User: The target is a stage 0 sporulation protein A homolog from Eubacteriales, possibly a single domain of it: MVLVLDDHPIARQGLESIIKLHKPEEETLQAGTVREAIDITENRPIDTVFVDLNLHNESGFDFLEWIQKQNKSVKTFVITSSSSESDFVKAKKLGIDAYVLKDAFIDDIMYSIKVVDRGGKFYSADLLENLGNTSEEEKKIETLTKRELEVVLLLKEGYSNAKIAEELFVSEGTVKKHLSNIFGKLQLYSRTEVLVFVERNIDKFQMALDSNEKC

The starting design is a 70-residue minibinder: SLYLTPEETKEYLEELLEAIRKGDKKEMRRLVRIIYRYRNFFEFLGSFKELDPEASEIMLKTLKEIIENQ

Predicted complex (target, then binder):
Amino acid sequence: MVLVLDDHPIARQGLESIIKLHKPEEETLQAGTVREAIDITENRPIDTVFVDLNLHNESGFDFLEWIQKQNKSVKTFVITSSSSESDFVKAKKLGIDAYVLKDAFIDDIMYSIKVVDRGGKFYSADLLENLGNTSEEEKKIETLTKRELEVVLLLKEGYSNAKIAEELFVSEGTVKKHLSNIFGKLQLYSRTEVLVFVERNIDKFQMALDSNEKC
Amino acid sequence: SLYLTPEETKEYLEELLEAIRKGDKKEMRRLVRIIYRYRNFFEFLGSFKELDPEASEIMLKTLKEIIENQ
């Protein structure tokens, strides 16, 4: 059974029609709010959800986060107008199976359903192209160790070397060594340059830290 | 243009509904082949379903045939 979460009735009706093209016998339920979607999912045998991230006065991420906590095998499609890289990365970290733009060609939307039905993942071609063109900055951030990432993020919060050492249970000498390695890896030459670089790339630093914690 | 404007959407809704009511299968296929290539097509589907649910089912059968035979 499929659930469609979108606050626009026209969008829900159109998406239901597309789902029926592929699965004419599939029962589809609709929700306009996260609360309605949760209520339906708790009371009905939902195995597939289609979620818009941009809902009226709330976020579809609230529903995705709720699903992740339920210990249920639910196939999750994001169908959204958001082409934001940060939205895509956040949704992907929540374990979604597909990310498709609302303005995708119908063939791409239908293909995403087929791919996920076979246990695959489907992400919009434009978003995949952007991720495949990893910036030079992102490559540098990926070379940082977990400890170096922790040091950089505490540096951004305004911590002195002594306070960083206290927070991480290491010596100031160890913090200085980490900073020296960070400067070399990021190809930066001052604390100020590191702070500017981190501010410009904060989402990428958070993603790198979260990836190191998932094991 | 890759997107239907609101005016184009209204015109195509009216033309497709008329073709379906007349049973003009050639015109139905022609219109569906044009419309389904727009990036906002699934919103067109939703609007057409609200306009006339029975005609919407005929459109969906026509669309399925076009996609499966193309």

Where do they meet?

Model: The site spans a helical stretch of the target from Ile10 to Leu21, a loop from Lys102 to Phe105, and the helical residues Ile106 and Met110. The binder covers it mainly with helices 3 and 4. All structures here are models, and every effect on binding is predicted from them, not measured.

User: Each candidate is compared with the parent sequence, the best design so far, and substitutions are always in the binder. What comes of Y36Q with E43K?

Model: The candidate ranks about level with its parent. In helix 2, Tyr36 rests against the target's Ile106, which glutamine only grazes. Position 43, in helix 3, skims the target's Ile10 with either charge. Neither substitution is kept.

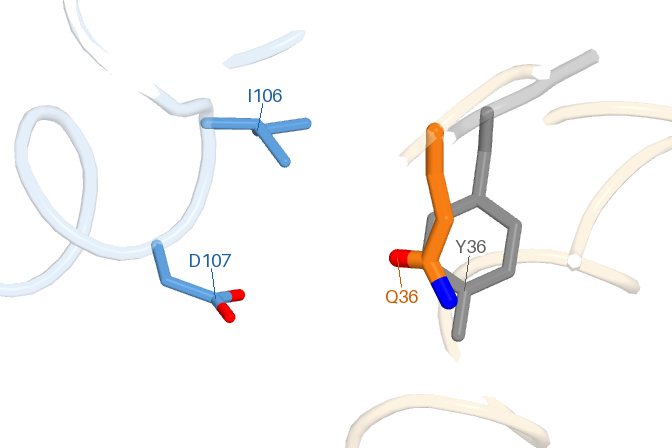
Y36Q beside target Ile106 and Asp107, with the old side chain in gray, the new one in orange and target residues in blue. These views use one predicted model apiece and draw its polar contacts as dashes; the description keeps to bonds found in a majority of the models.

User: And E57K?

Model: Predicted affinity holds steady, and the parent stays. This helix 4 position makes no lasting target contact as glutamate or lysine, which probably explains why reversing its charge matters little.

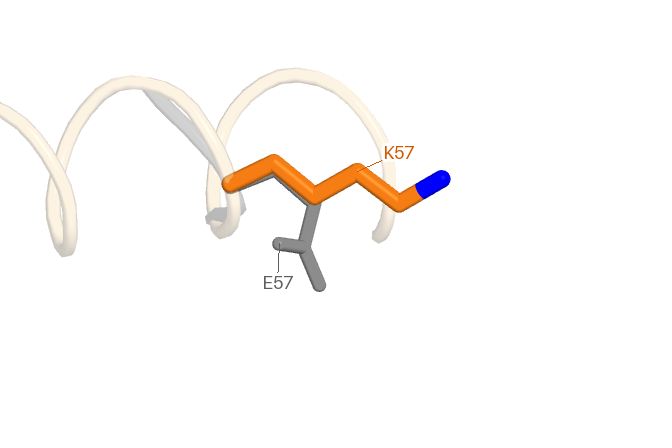
E57K, with no target residue near enough to draw.

User: What about L45F?

Model: The calculation disfavors it. Leu45, in helix 3, lies against the target's Ser17 and Ile18. With phenylalanine the model finds no reliable binding arrangement, perhaps because a rigid ring cannot fit the space that leucine fills.

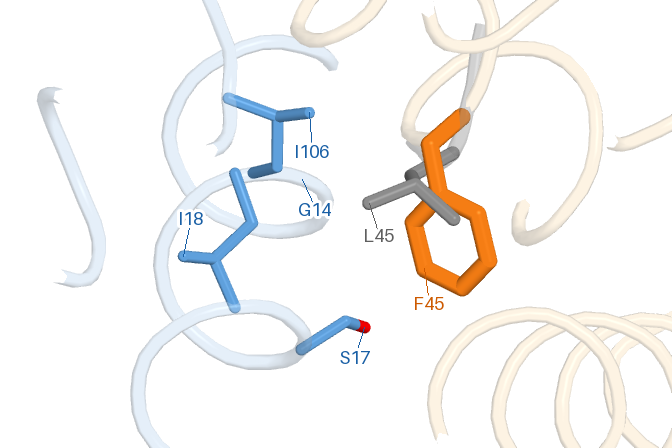
L45F with target Gly14, Ser17, Ile18 and Ile106.

User: How does Y36W with K64E fare?

Model: It ranks worse. Trp36 reaches the target's Asp107 as well as Ile106, while position 64 in helix 4 still only brushes the target's Leu21. The binder's Arg39 gains a hydrogen bond to the backbone of target Asp103, but its Ile67 leaves target Met110. These mixed changes do not single out either substitution as the cause.

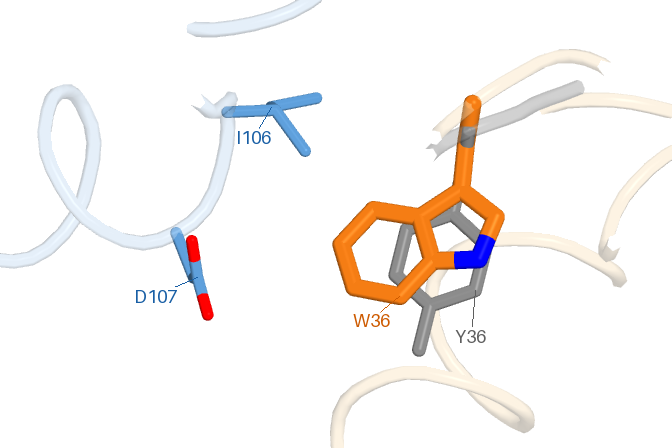
Y36W with target Ile106 and Asp107.

User: What does Y3F do?

Model: Predicted affinity is essentially unchanged. Tyr3, in a binder loop, touches the target's Asp103 and hydrogen-bonds to it. Phenylalanine keeps the contact but lacks the hydroxyl, so that bond seems to add little. The parent retains tyrosine.

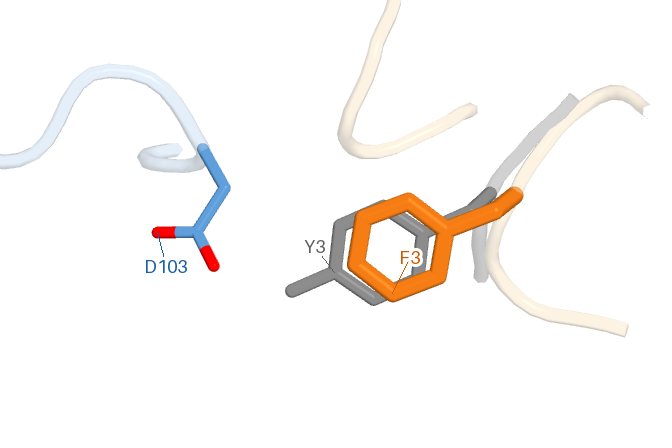
Y3F with target Asp103.

User: And G46A together with K49L?

Model: Predicted affinity falls. In helix 3, Gly46 sits lightly against the target's Ile10, Gln13 and Gly14. Lys49 hydrogen-bonds to target Gln13 and forms a salt bridge with Glu16, though it also lies near the like-charged Lys20. The candidate has no dependable pose. Leucine cannot make those polar bonds, and alanine's methyl may crowd the target helix, but the two effects cannot be separated.

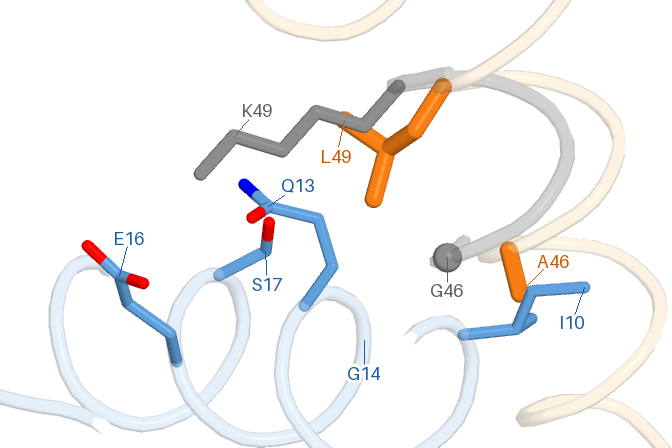
K49L and G46A with target Ile10, Gln13, Gly14, Glu16 and Ser17.

User: What happens with S47K?

Model: The calculation has no real preference, so serine stays. Lysine makes fuller contact from helix 3 with the target's Ile10, while the binder's Lys49 loses its hydrogen bond to target Gln13. The gain and loss may offset each other.

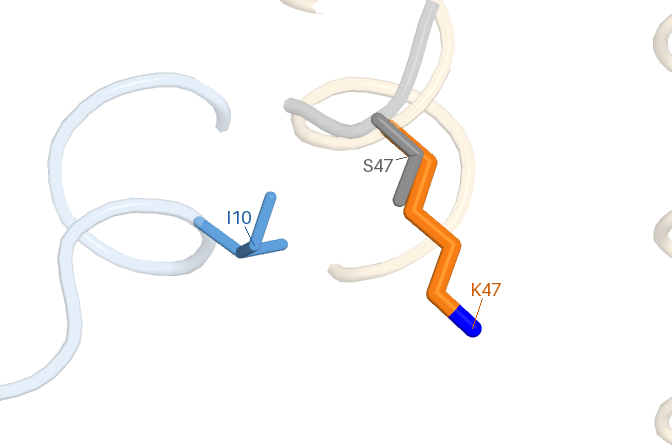
S47K with target Ile10.

User: What about F42M?

Model: Predicted affinity rises sharply, and this becomes the parent sequence. Phe42, in helix 3, contacts the target's Ala11, Gly14, Leu15 and Ile18. Methionine keeps the last three and reaches Lys102, suggesting that a slim, flexible chain suits this largely nonpolar pocket better than a ring. The binder's Arg39 also bonds to the backbone of target Asp103, and its Ile67 leaves target Met110. Both shifts occur in the disfavored Y36W and K64E candidate too, so they are unlikely to explain the gain.

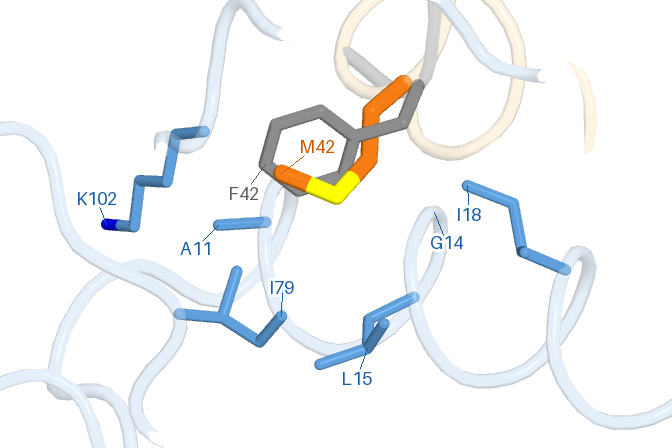
F42M with target Ala11, Gly14, Leu15, Ile18, Ile79 and Lys102.

User: How does M42F with L60F compare?

Model: It ranks far worse. Met42's fit in the pocket is given up, and Leu60 in helix 4, which lies against the target's Ser17 and Leu21, becomes a ring. No trustworthy pose emerges. Since the starting design docks with Phe42, the reversion alone does not account for that, and Phe60 is probably a poor fit as well.

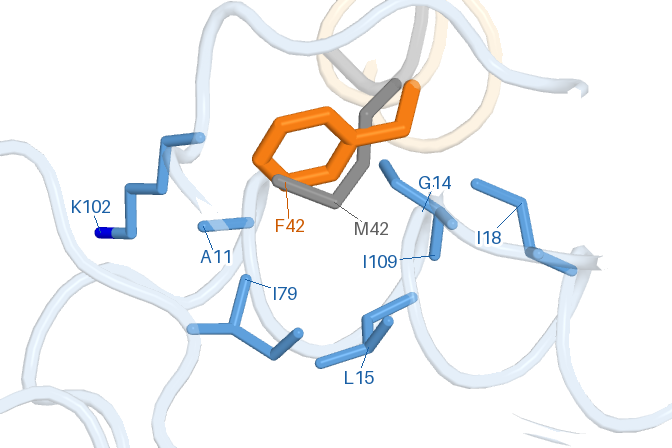
M42F with target Ala11, Gly14, Leu15, Ile18, Ile79, Lys102 and Ile109.

User: And R39E with F41L?

Model: The pair is strongly disfavored. Arg39, in a binder loop, touches the target's Asp103 and Phe105, with both a salt bridge and a backbone hydrogen bond to Asp103. Glutamate loses all this and puts a negative charge beside that aspartate. The binder's Tyr3 also slips off Asp103. In helix 3, Leu41 keeps Phe41's contact with target Ile106, which the binder's Ile67 now joins. Charge repulsion is a plausible cause, though F41L may contribute.

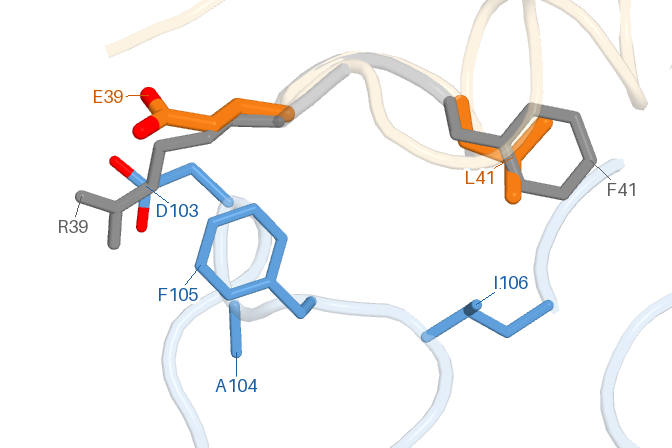
R39E and F41L with target Asp103, Ala104, Phe105 and Ile106.

User: What comes of E43L with S56H?

Model: The candidate ranks better and takes over as parent, carrying Met42 with it. Where Glu43 hardly meets the target's Ile10, leucine settles against both Ile10 and Ala11, a nonpolar match for a nonpolar patch. In helix 4, His56 hydrogen-bonds to the target's Ser17, which the shorter Ser56 only grazes. Either or both could supply the gain.

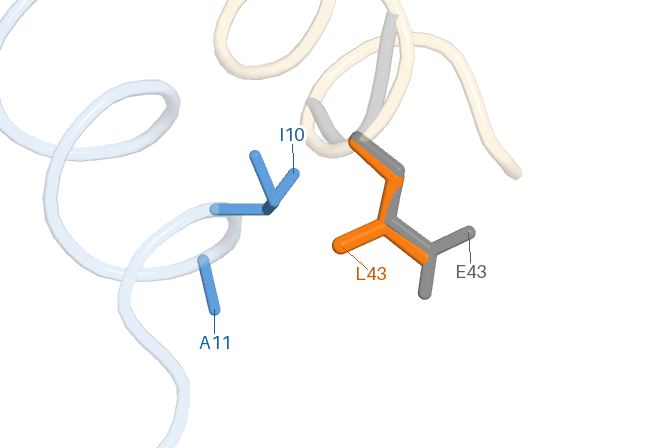
E43L with target Ile10 and Ala11.

User: What does S47F do?

Model: Predicted affinity drops steeply. Like serine, the ring scarcely touches the target's Ile10. Meanwhile three binder residues lose target contacts: Tyr36 with Ile106, Leu43 with Ala11, and Glu50 with Ile10. Lysine is tolerated here in an earlier parent, so the trouble may be the ring's rigid bulk shifting the binder, more than its length.

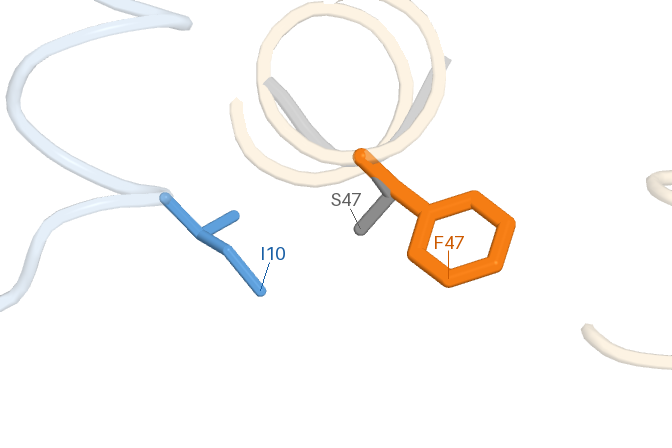
S47F with target Ile10.

User: And R37N?

Model: The ranking hardly moves. Both side chains make only glancing contact from helix 2 with the target's Phe105. The binder's Tyr36 gains a hydrogen bond to target Asp107, without evident benefit, and the parent stands.

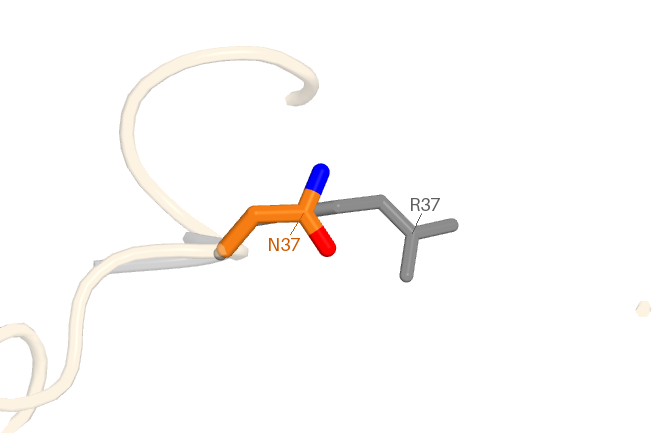
R37N, with no target residue within drawing range.

User: What about P6E?

Model: It is neither favored nor disfavored, and is not carried forward. Position 6, in helix 1, has no persistent target contact before or after.

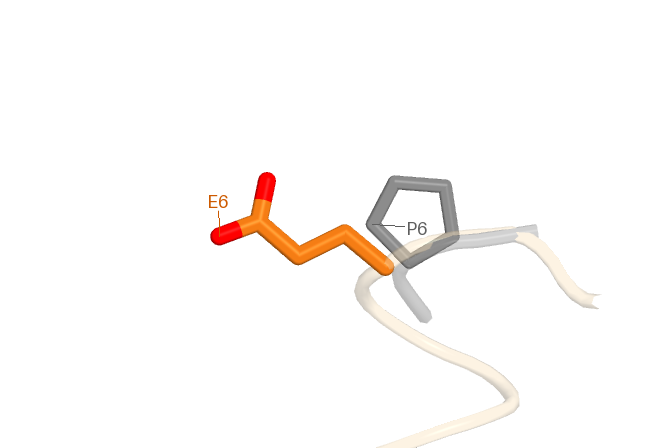
P6E, with no target residue close enough to show.

User: How does R39Y fare?

Model: It ranks much worse. Tyrosine still touches the target's Asp103 and Phe105, and the binder's Ile67 gains contact with target Ile106, so the contacts do not explain the loss. Both replacements at position 39 remove a positive charge near Asp103. That may matter, although Arg39 shows no steady salt bridge in this parent.

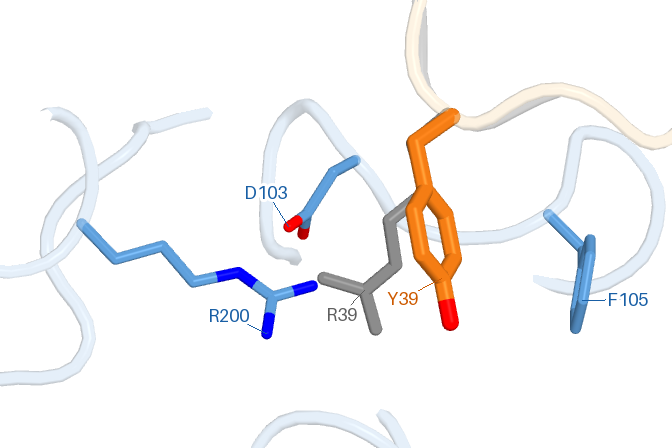
R39Y with target Asp103, Phe105 and Arg200, the old binder overlaid on the new pose.

User: And L45W?

Model: Predicted affinity falls a long way. Tryptophan hydrogen-bonds to the target's Ser17 but gives up leucine's packing against Ser17 and Ile18. The binder's Leu60 also loses Ser17, while its Ile67 picks up target Ile106. Together with L45F, this suggests that aromatic rings are too bulky here, and that a new hydrogen bond does not make up for the lost fit.

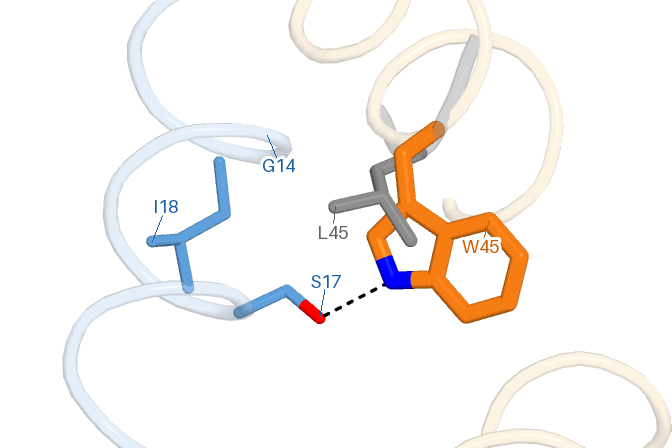
L45W with target Gly14, Ser17 and Ile18.

User: Which design is best overall?

Model: The one carrying F42M, E43L and S56H, which ranks far better than the start and has a confidently predicted interface: SLYLTPEETKEYLEELLEAIRKGDKKEMRRLVRIIYRYRNFMLFLGSFKELDPEAHEIMLKTLKEIIENQ

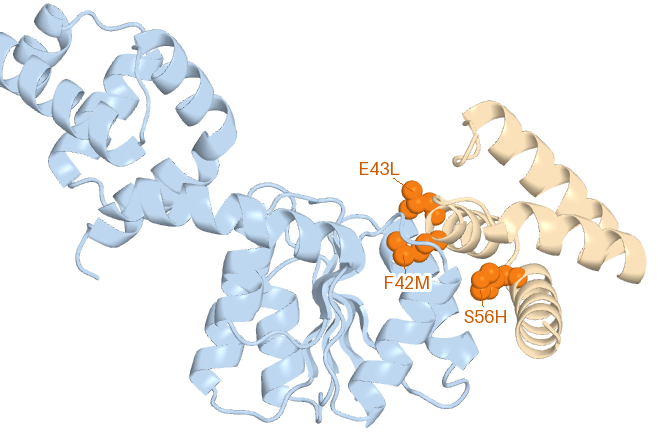
The final complex, with the target in pale blue, the binder in pale orange and the side chains that differ from the start as orange spheres.

User: So what does this target want from a binder?

Model: The predictions favor aliphatic or flexible nonpolar side chains against the target's Ile10 to Leu21 helix. The clearest preference is methionine at binder position 42, which in the final model touches target Ala11, Gly14, Leu15, Ile18 and Lys102. Leucine suits position 45, over target Ser17 and Ile18, and probably position 60, over Ser17 and Leu21. Leu43 and His56 are favored as a pair, adding nonpolar contact with target Ile10 and Ala11 and a hydrogen bond to Ser17.

Around that core, the calculation favors keeping the binder's Arg39 beside target Asp103 and Phe105. Gly46 and Lys49 are best kept too, the lysine pairing with target Gln13 and Glu16, though the evidence covers only their joint replacement. The binder's Tyr36 and Phe41 cover target Ile106, but neither is shown to be essential.

The predictions argue against aromatic rings at binder positions 42, 45, 47 and probably 60, and against tyrosine or, most likely, an acidic residue at 39. The changes tried at positions 3, 6, 37 and 57 make little predicted difference.